The target is YhcF, a DNA-binding transcriptional regulator of the GntR family from Deinococcus.

Target sequence: MNDTPLNDPSSKPGELLALLATQVGKPGSLPVYLQLRQALAQAIQDGRLRPGDSLPAVRALASALALAPNTVAKTYALLQDDGLTENRAGAGTRVRADSAAGQQSGLLELRRCLQELKAAGVRPDELRALVDEVLAG

Starting nanobody, numbered sequentially along the chain: QVKLEESGGGLVQAGGSLRLSCAASGSTSSLADMGWFRQAPGKEREFVADIELGGGGRYYADSVKGRFTIYRDNYKNTVYLQMNSLKPEDTAVYYCNAFDASAAKFYWGQGTQVTVSS

Predicted starting complex, target first:
């Protein structure tokens, strides 16, 4: 009974939406599309949106944030121009793996995993062997 | 389809003023807004100002509010950025941009250098 649906806001789309709702739509000097662009760029930088992740459809996100669809479309166009996302016909917009932000996020995640394994007693030779195995493919 | 040409950059002493111009040509009828971003060496491009072409709303970054004014000339599809009380930290390449609402696409100019010496 006390298991509140933390998992509902913890679903990947639900977590992203909750984060965006706290950061976007505030009165201020920046247009709302730049507020949204910054929030999404930060989510990519922080690894909340990982390479290959799809962004919500324009109309769905606009409805969820009570924004005009053109505001969200403008945000997505700017993310694409900045090289953070790519648009595929019929498949929507997704985070690029080869952007500097996406690569930085992936490398930070790898660093954290390696540090945790070292702390757990995994030897450096075992870590190197795993990395070599993954890179050999 | 849309070409943006910036002008008006240059070298100026701190405390001075410059006016940047951005002329839009080509298929301009569906442009929703025009504005300015800037990029200093080693830094990310940042928002400076924007003007809505339909409603005239104007927006400024906090770092330039009260010093910079964006406005338009309806006759020439030209937007201006009046920059007063310039500081060395305003030194950057200034890029004009425009958003085409029907194409859902940004257009960018090639940039104009503004250098503010102390």
């Amino acid at each position: 009974m006390n298991d509140t649906p933390l998992n509902d806001p913890s679903s990947k789309p639900g977590e992203l939406l909750a984060l965006l709702a706290t950061q976007v739509g505030k009165p201020g000097s920046l247009p709302v599309y730049l507020q949204l662009r910054q929030a999404l760029a930060q989510a990519i930088q922080d690894g909340r949106l990982r390479p290959g992740d799809s962004l919500p459809a324009v109309r769905a996100l606009a409805s969820a944030l009570a924004l005009a669809p053109n505001t969200v479309a403008k945000t997505y166009a700017l993310l694409q121009d900045d090289g953070l996302t790519e648009n595929r016909a019929g498949a929507g917009t997704r985070v690029r793996a080869d952007s500097a932000a996406g690569q930085q996020s992936g490398l930070l995640e790898l660093r954290r995993c390696l540090q945790e394994l070292k702390a757990a007693g995994v030897r450096p030779d075992e870590l190197r062997a795993l990395v070599d195995e993954v890179l050999a493919g | 389809q849309v070409k943006l040409e910036e002008s008006g950059g240059g070298l100026v002493q701190a405390g001075g003023s410059l006016r940047l111009s951005c002329a839009a040509s080509g298929s301009t009828s569906s442009l929703a807004d025009m504005g300015w971003f800037r990029q200093a060496p080693g830094k990310e491009r940042e928002f400076v100002a924007d003007i809505e072409l339909g409603g005239g709303g104007r927006y400024y970054a906090d770092s330039v509010k009260g010093r910079f004014t964006i406005y338009r000339d309806n006759y020439k599809n030209t937007v201006y950025l009046q920059m007063n009380s310039l500081k060395p930290e305003d030194t950057a390449v200034y890029y004009c941009n425009a958003f085409d609402a029907s194409a859902a696409k940004f257009y960018w100019g090639q940039g104009t250098q503004v250098t503010v010496s102390s």

Every structure and binding outcome described here is a computational prediction, not a measurement.

Q: Does D33A/F99R/F106Y retain, exceed or fall short of the starting design's binding?

A: It falls far short in the prediction. The binder's D33, in CDR1, forms a salt bridge with K74 on a target helix, and its CDR3 residue F99 rests against the same lysine. F106, also in CDR3, covers target Y33, K74, A77 and L78. The variant has no reliable pose, but removing an acid and adding a positive charge beside K74 is a plausible problem.

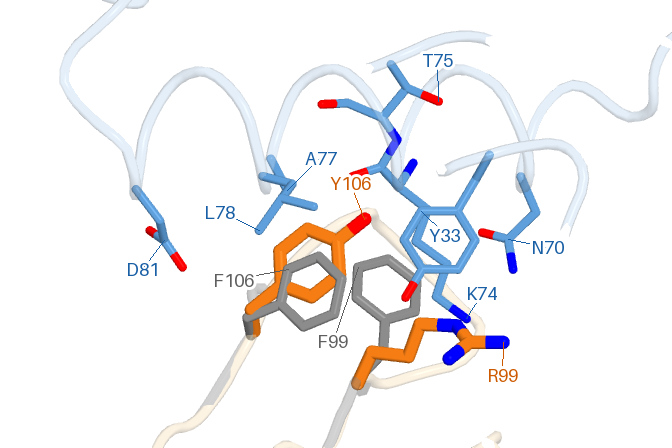
F106Y and F99R laid onto the starting pose near target Y33, K74 and L78, with old side chains gray, new ones orange and target residues blue. Here and below, any dashes link polar atoms that lie close in one sampled model; the text goes by what most predictions agree on, which may be fewer bonds.

Q: Does F99D/A101S improve binding to the target?

A: No, a large regression is predicted. An aspartate might seem a good partner for target K74, but it gives up the ring lying against that residue. A101, in CDR3, only grazes target N70, so the lost ring is the likelier cause, though no dependable pose emerges to confirm it.

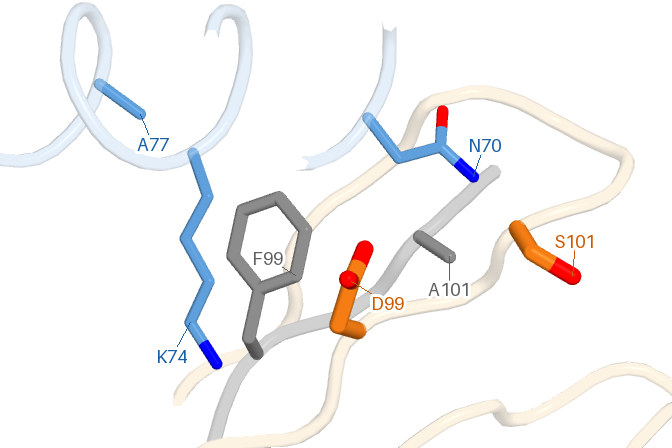
F99D and A101S beside target N70, K74 and A77.

Q: Would you expect D33Q/F99E/F106Y to loosen the binder's hold?

A: Yes, the modelled hold loosens sharply, and the binder cannot be placed with confidence. Glutamine cannot keep D33's salt bridge to target K74. Moving the negative charge to binder position 99 does not rescue this combination, perhaps because it costs a nonpolar surface.

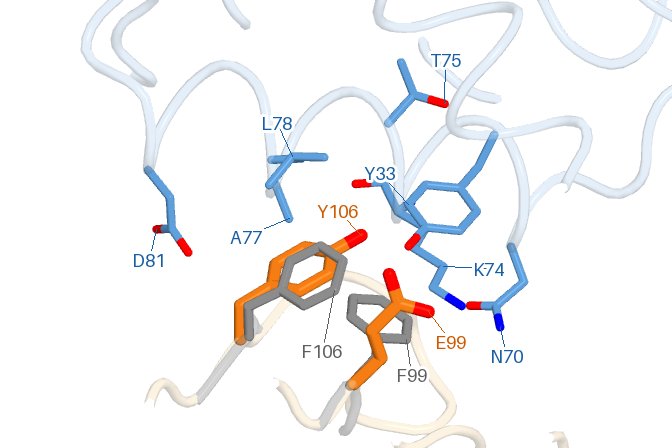
F106Y and F99E laid onto the starting pose near target Y33, K74 and L78.

Q: Does Y59F/F99W/F106L match, exceed or fall short of the starting design?

A: It exceeds it in predicted binding and becomes the current lead. Where F99 met only target K74, W99 spreads across N70, A73, K74 and A77 and hydrogen bonds to N70. L106 keeps target A77 and L78 but gives up Y33 and K74, while F59, in CDR2, sits against target P31 as the tyrosine did. Tryptophan's broad face and ring NH offer an appealing explanation, but the three mutations share the result.

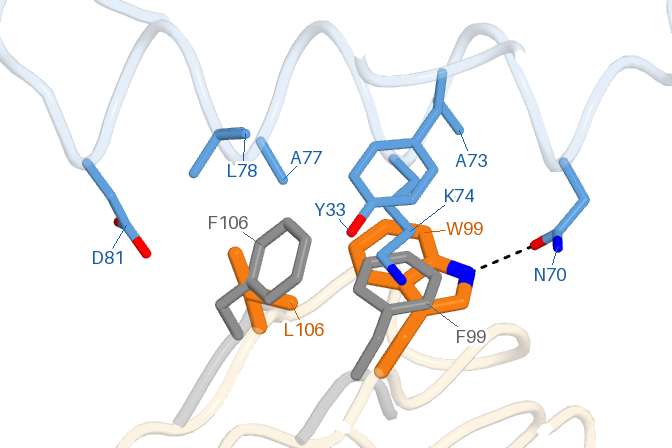
F99W and F106L with target N70, A73, K74, A77 and L78.

Q: Is D33F/W99F/L106Y an improvement on the current lead?

A: No, the computed binding is far worse, with no trustworthy pose. The binder loses its salt bridge to target K74 and its side-chain hydrogen bond to N70, and gains a hydroxyl near the nonpolar A77 and L78. The starting design accommodated F99, which points suspicion toward the other two mutations.

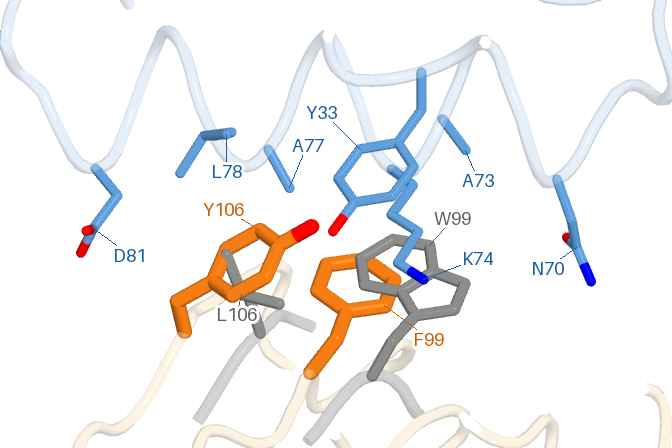
W99F and L106Y near target N70, K74, A77 and L78.

Q: Would F59Y/S102D/L106M weaken the binder's grip?

A: No, the predicted grip is about the same, and the current lead stays. Either ring at binder position 59 meets target P31, and CDR3 position 102 has no lasting target contact as serine or aspartate. M106 keeps target L78 and trades A77 for K74, suggesting that this patch accepts more than one nonpolar shape.

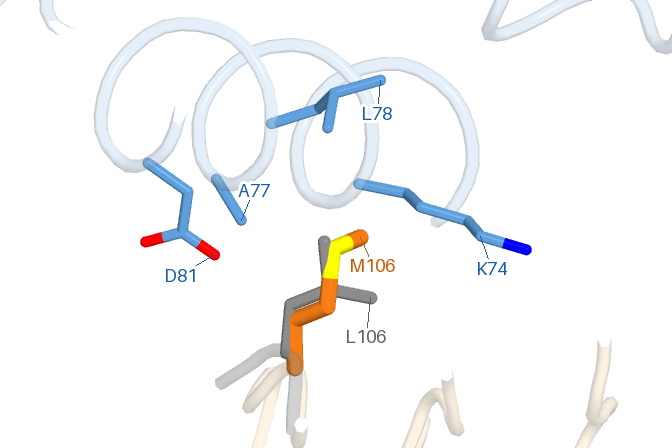
L106M among target K74, A77, L78 and D81.

Q: How does D33Q/D50Q/W99Y compare with the current lead?

A: It falls far short in the model, which finds no convincing pose. Two binder acids near target K74 are neutralized: the salt-bridging D33 and CDR2's D50, which just brushes the lysine. Tyrosine also replaces the tryptophan spanning that helix, so lost charge pairing and poorer fit could both contribute.

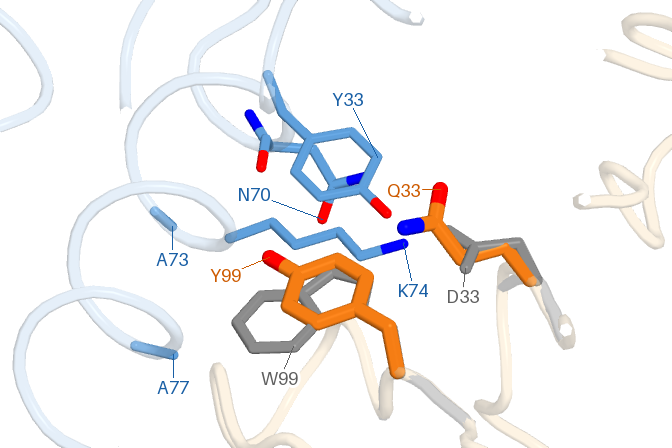
W99Y and D33Q laid onto the lead's pose near target N70, K74 and A77.

Q: Does A104L/L106M improve binding?

A: Yes, an improvement is predicted, and this becomes the current lead. In CDR3, A104 had no steady partner, whereas L104 lightly touches target N70 and A73. M106 again contacts target K74 and L78 instead of A77 and L78. Methionine already appeared in a neutral trial, so leucine's extra reach may matter, though neither mutation is tested alone.

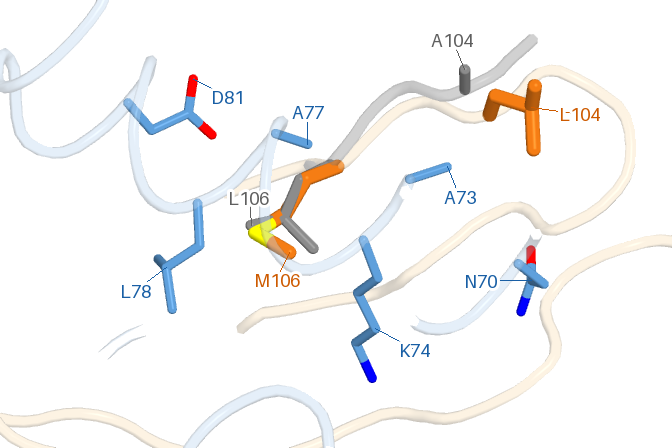
L106M and A104L with target N70, A73, K74 and L78.

Q: Would you expect D33Y/D50N/F59T to loosen the hold?

A: Yes, the predicted hold is much looser, and the pose is uncertain. Both binder acids beside target K74 disappear again, and a small threonine replaces the ring against target P31. W99 remains, so it appears unable to carry the interface through these losses.

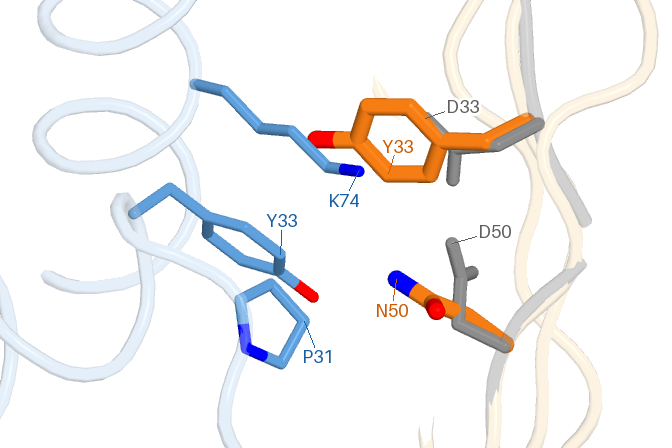
D33Y and D50N laid onto the lead's pose near target P31, Y33 and K74.

Q: Does F59Y/A101D/L104M retain, exceed or fall short of the current lead's binding?

A: It retains it in the prediction, so the lead is unchanged. Y59 keeps the contact with target P31. Where A101 grazed target N70, D101 makes both backbone and side-chain hydrogen bonds to it, and M104 settles against N70 too. However, the binder's W99 loses its hydrogen bond and packing with N70, along with its contact with target A77. The new interactions seem to replace old ones without adding to them.

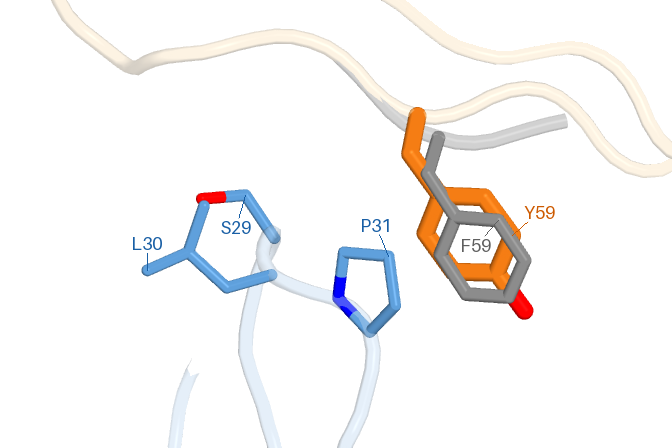
F59Y beside target S29, L30 and P31.

Q: Does A101P/L104F make a better binder?

A: No, it is a predicted regression. P101 sits more fully against target N70, and F104 lies against target A73, Y76 and A77, going beyond leucine's light touch. Yet the binder's framework residue F37 loses target L78. A stiffer loop or bulkier ring may seat the binder less well, but the contacts do not settle the cause.

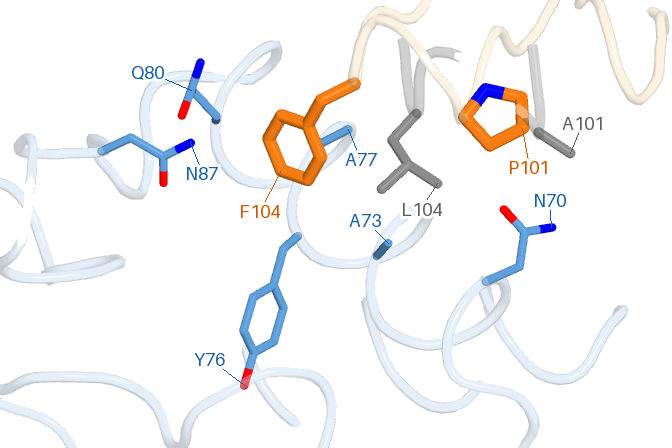
L104F and A101P with target N70, A73, Y76 and A77.

Q: Would F59Y/W99F slacken the binder's hold?

A: Yes, the modelled hold loosens. F99 still covers target A73, K74 and A77 but loses N70, hydrogen bond included, and binder F37 loses target L78. Added contacts from binder D33 to K74 and M106 to A77, plus a D50 salt bridge to K74, do not make up for it. Y59 still meets target P31 and has appeared in two neutral trials, so the missing tryptophan is the likelier cause.

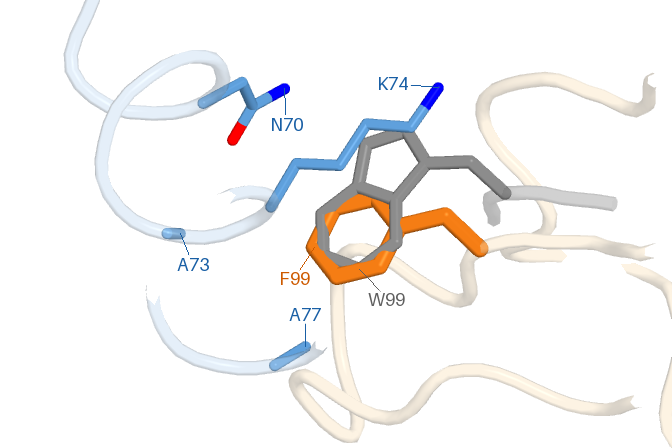
W99F against target N70, A73, K74 and A77.

Q: Where does S30G/F59Y/M106D stand against the current lead?

A: It falls far short in computed binding and yields no reliable pose. The binder's S30, in CDR1, has no regular target contact, and Y59 has been tolerated before. That suggests M106D, which replaces a nonpolar chain against target K74 and L78 with a charge that is costly to bury and close to target D81.

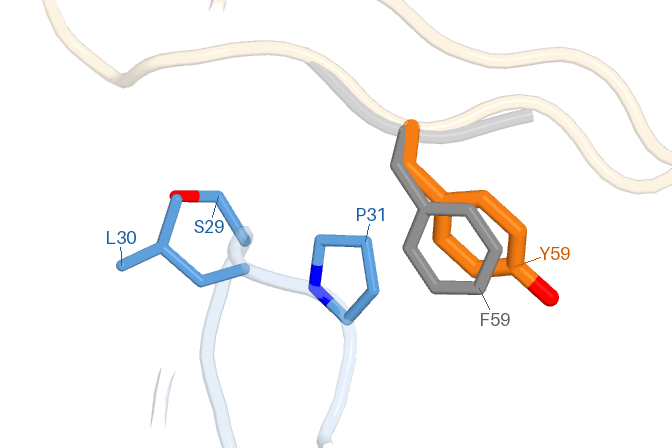
F59Y laid onto the lead's pose beside target S29, L30 and P31.

Q: Does D33I/E52I/G55S represent an improvement?

A: No, a large regression is predicted, and the pose shifts. I33 only skims target K74, where D33 made a salt bridge. CDR2 positions 52 and 55 have no stable target contact before or after. The binder's A101 gains a backbone hydrogen bond to target N70, and M106 picks up A77, without rescuing the design. This is the clearest hint that the salt bridge anchors the binder, although the CDR2 mutations could act indirectly.

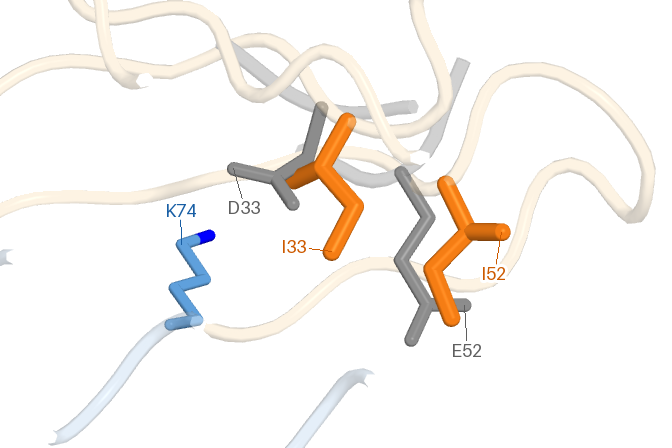
D33I and E52I, shown with target K74.

Q: Would you expect F59W/W99L/L104K to loosen the grip?

A: Yes, the predicted grip weakens greatly, leaving no dependable pose. L99 lacks tryptophan's broad face and its hydrogen bond donor for target N70. K104 brings a positive charge near the helix carrying target K74, and W59 adds bulk at target P31. Any of these could contribute.

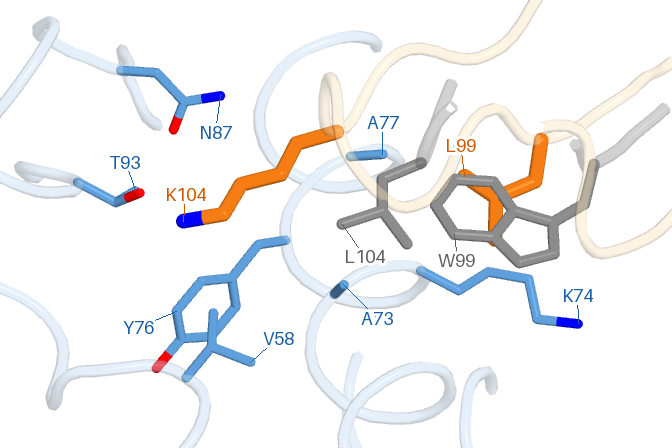
W99L and L104K near target A73, K74, Y76 and A77.

Q: Does W99Y/M106K keep, exceed or fall short of the current lead's binding?

A: It falls far short in the prediction, with no well-defined pose. K106 puts a positive charge where methionine lay against target K74 and L78, which probably suits neither. Y99 is aromatic, but its hydroxyl sits differently from tryptophan's NH and may not preserve the hydrogen bond to target N70.

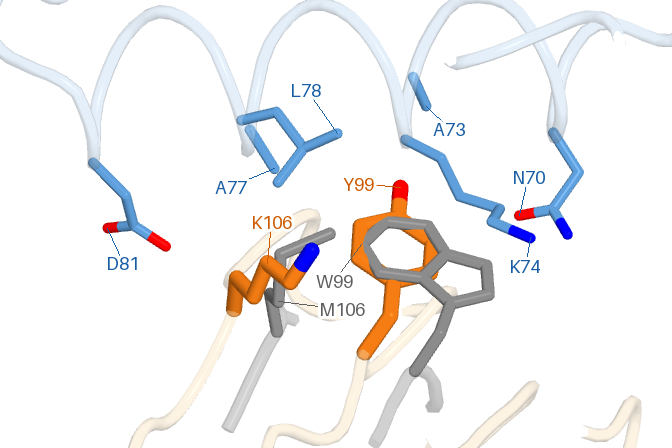
W99Y and M106K near target N70, K74, A77 and L78.

Q: Does A32S/G55N/A101R improve binding to the target?

A: Yes, the model predicts an improvement, and it becomes the current lead. Binder positions 32, in CDR1, and 55, in CDR2, make no sustained target contact either way, and R101 grazes target N70 just as alanine did. The contacts do not explain this gain.

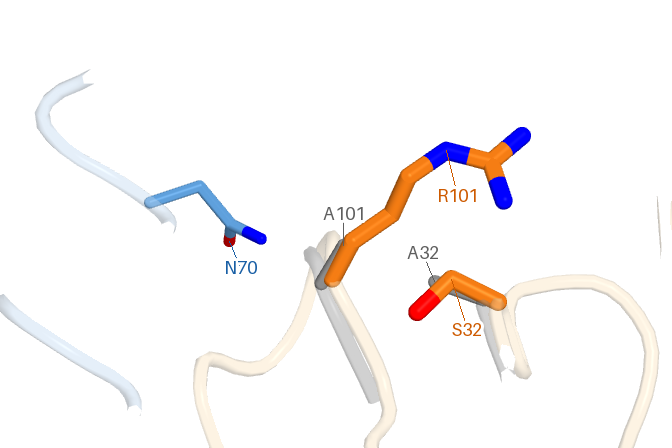
A101R and A32S, shown with target N70.

That design is the best overall, carrying A32S/G55N/Y59F/F99W/A101R/A104L/F106M relative to the start. Its predicted binding is far better than the starting design's, with moderate confidence in the modelled interface.

Final sequence: QVKLEESGGGLVQAGGSLRLSCAASGSTSSLSDMGWFRQAPGKEREFVADIELGNGGRFYADSVKGRFTIYRDNYKNTVYLQMNSLKPEDTAVYYCNAWDRSALKMYWGQGTQVTVSS

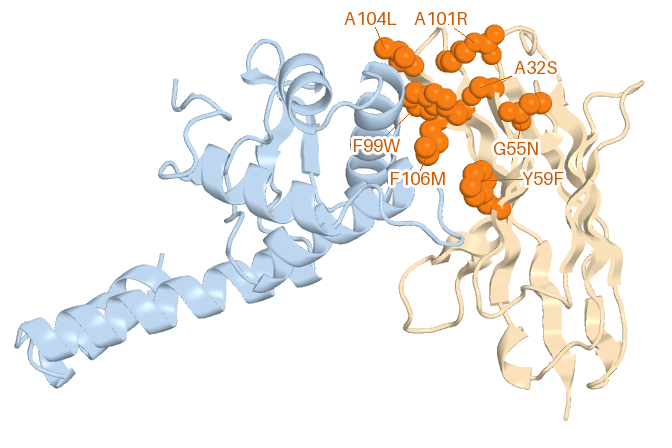
The whole final complex, with the target pale blue, the binder pale orange and side chains that differ from the start as orange spheres.

The predictions favor a binder that surrounds target K74 with an acid at position 33 and largely nonpolar side chains at 99 and 106. Every variant lacking D33 fares far worse, though each carries other mutations too. Tryptophan is preferred at 99, where it spans target N70 through A77 and hydrogen bonds to N70. Phenylalanine appears a weaker option, while charged residues, tyrosine and leucine there occur only in much poorer designs. Position 106 accepts methionine, leucine or phenylalanine against target L78, and the results argue against a charge or tyrosine there.

Around that core, the predictions favor phenylalanine or tyrosine at binder position 59, against target P31, and leucine or methionine at 104. Position 101 is more permissive, but extra contacts at 101 and 104 are best avoided if they displace those of W99 or F37. The framework supplies the rest: F37 and F47 cover target L30, P31, L34 and L78 between them, D62 hydrogen bonds to target S29, and W108 rests on target L78 and hydrogen bonds to D81. These four are never mutated, so the case for keeping them rests on their modelled contacts alone.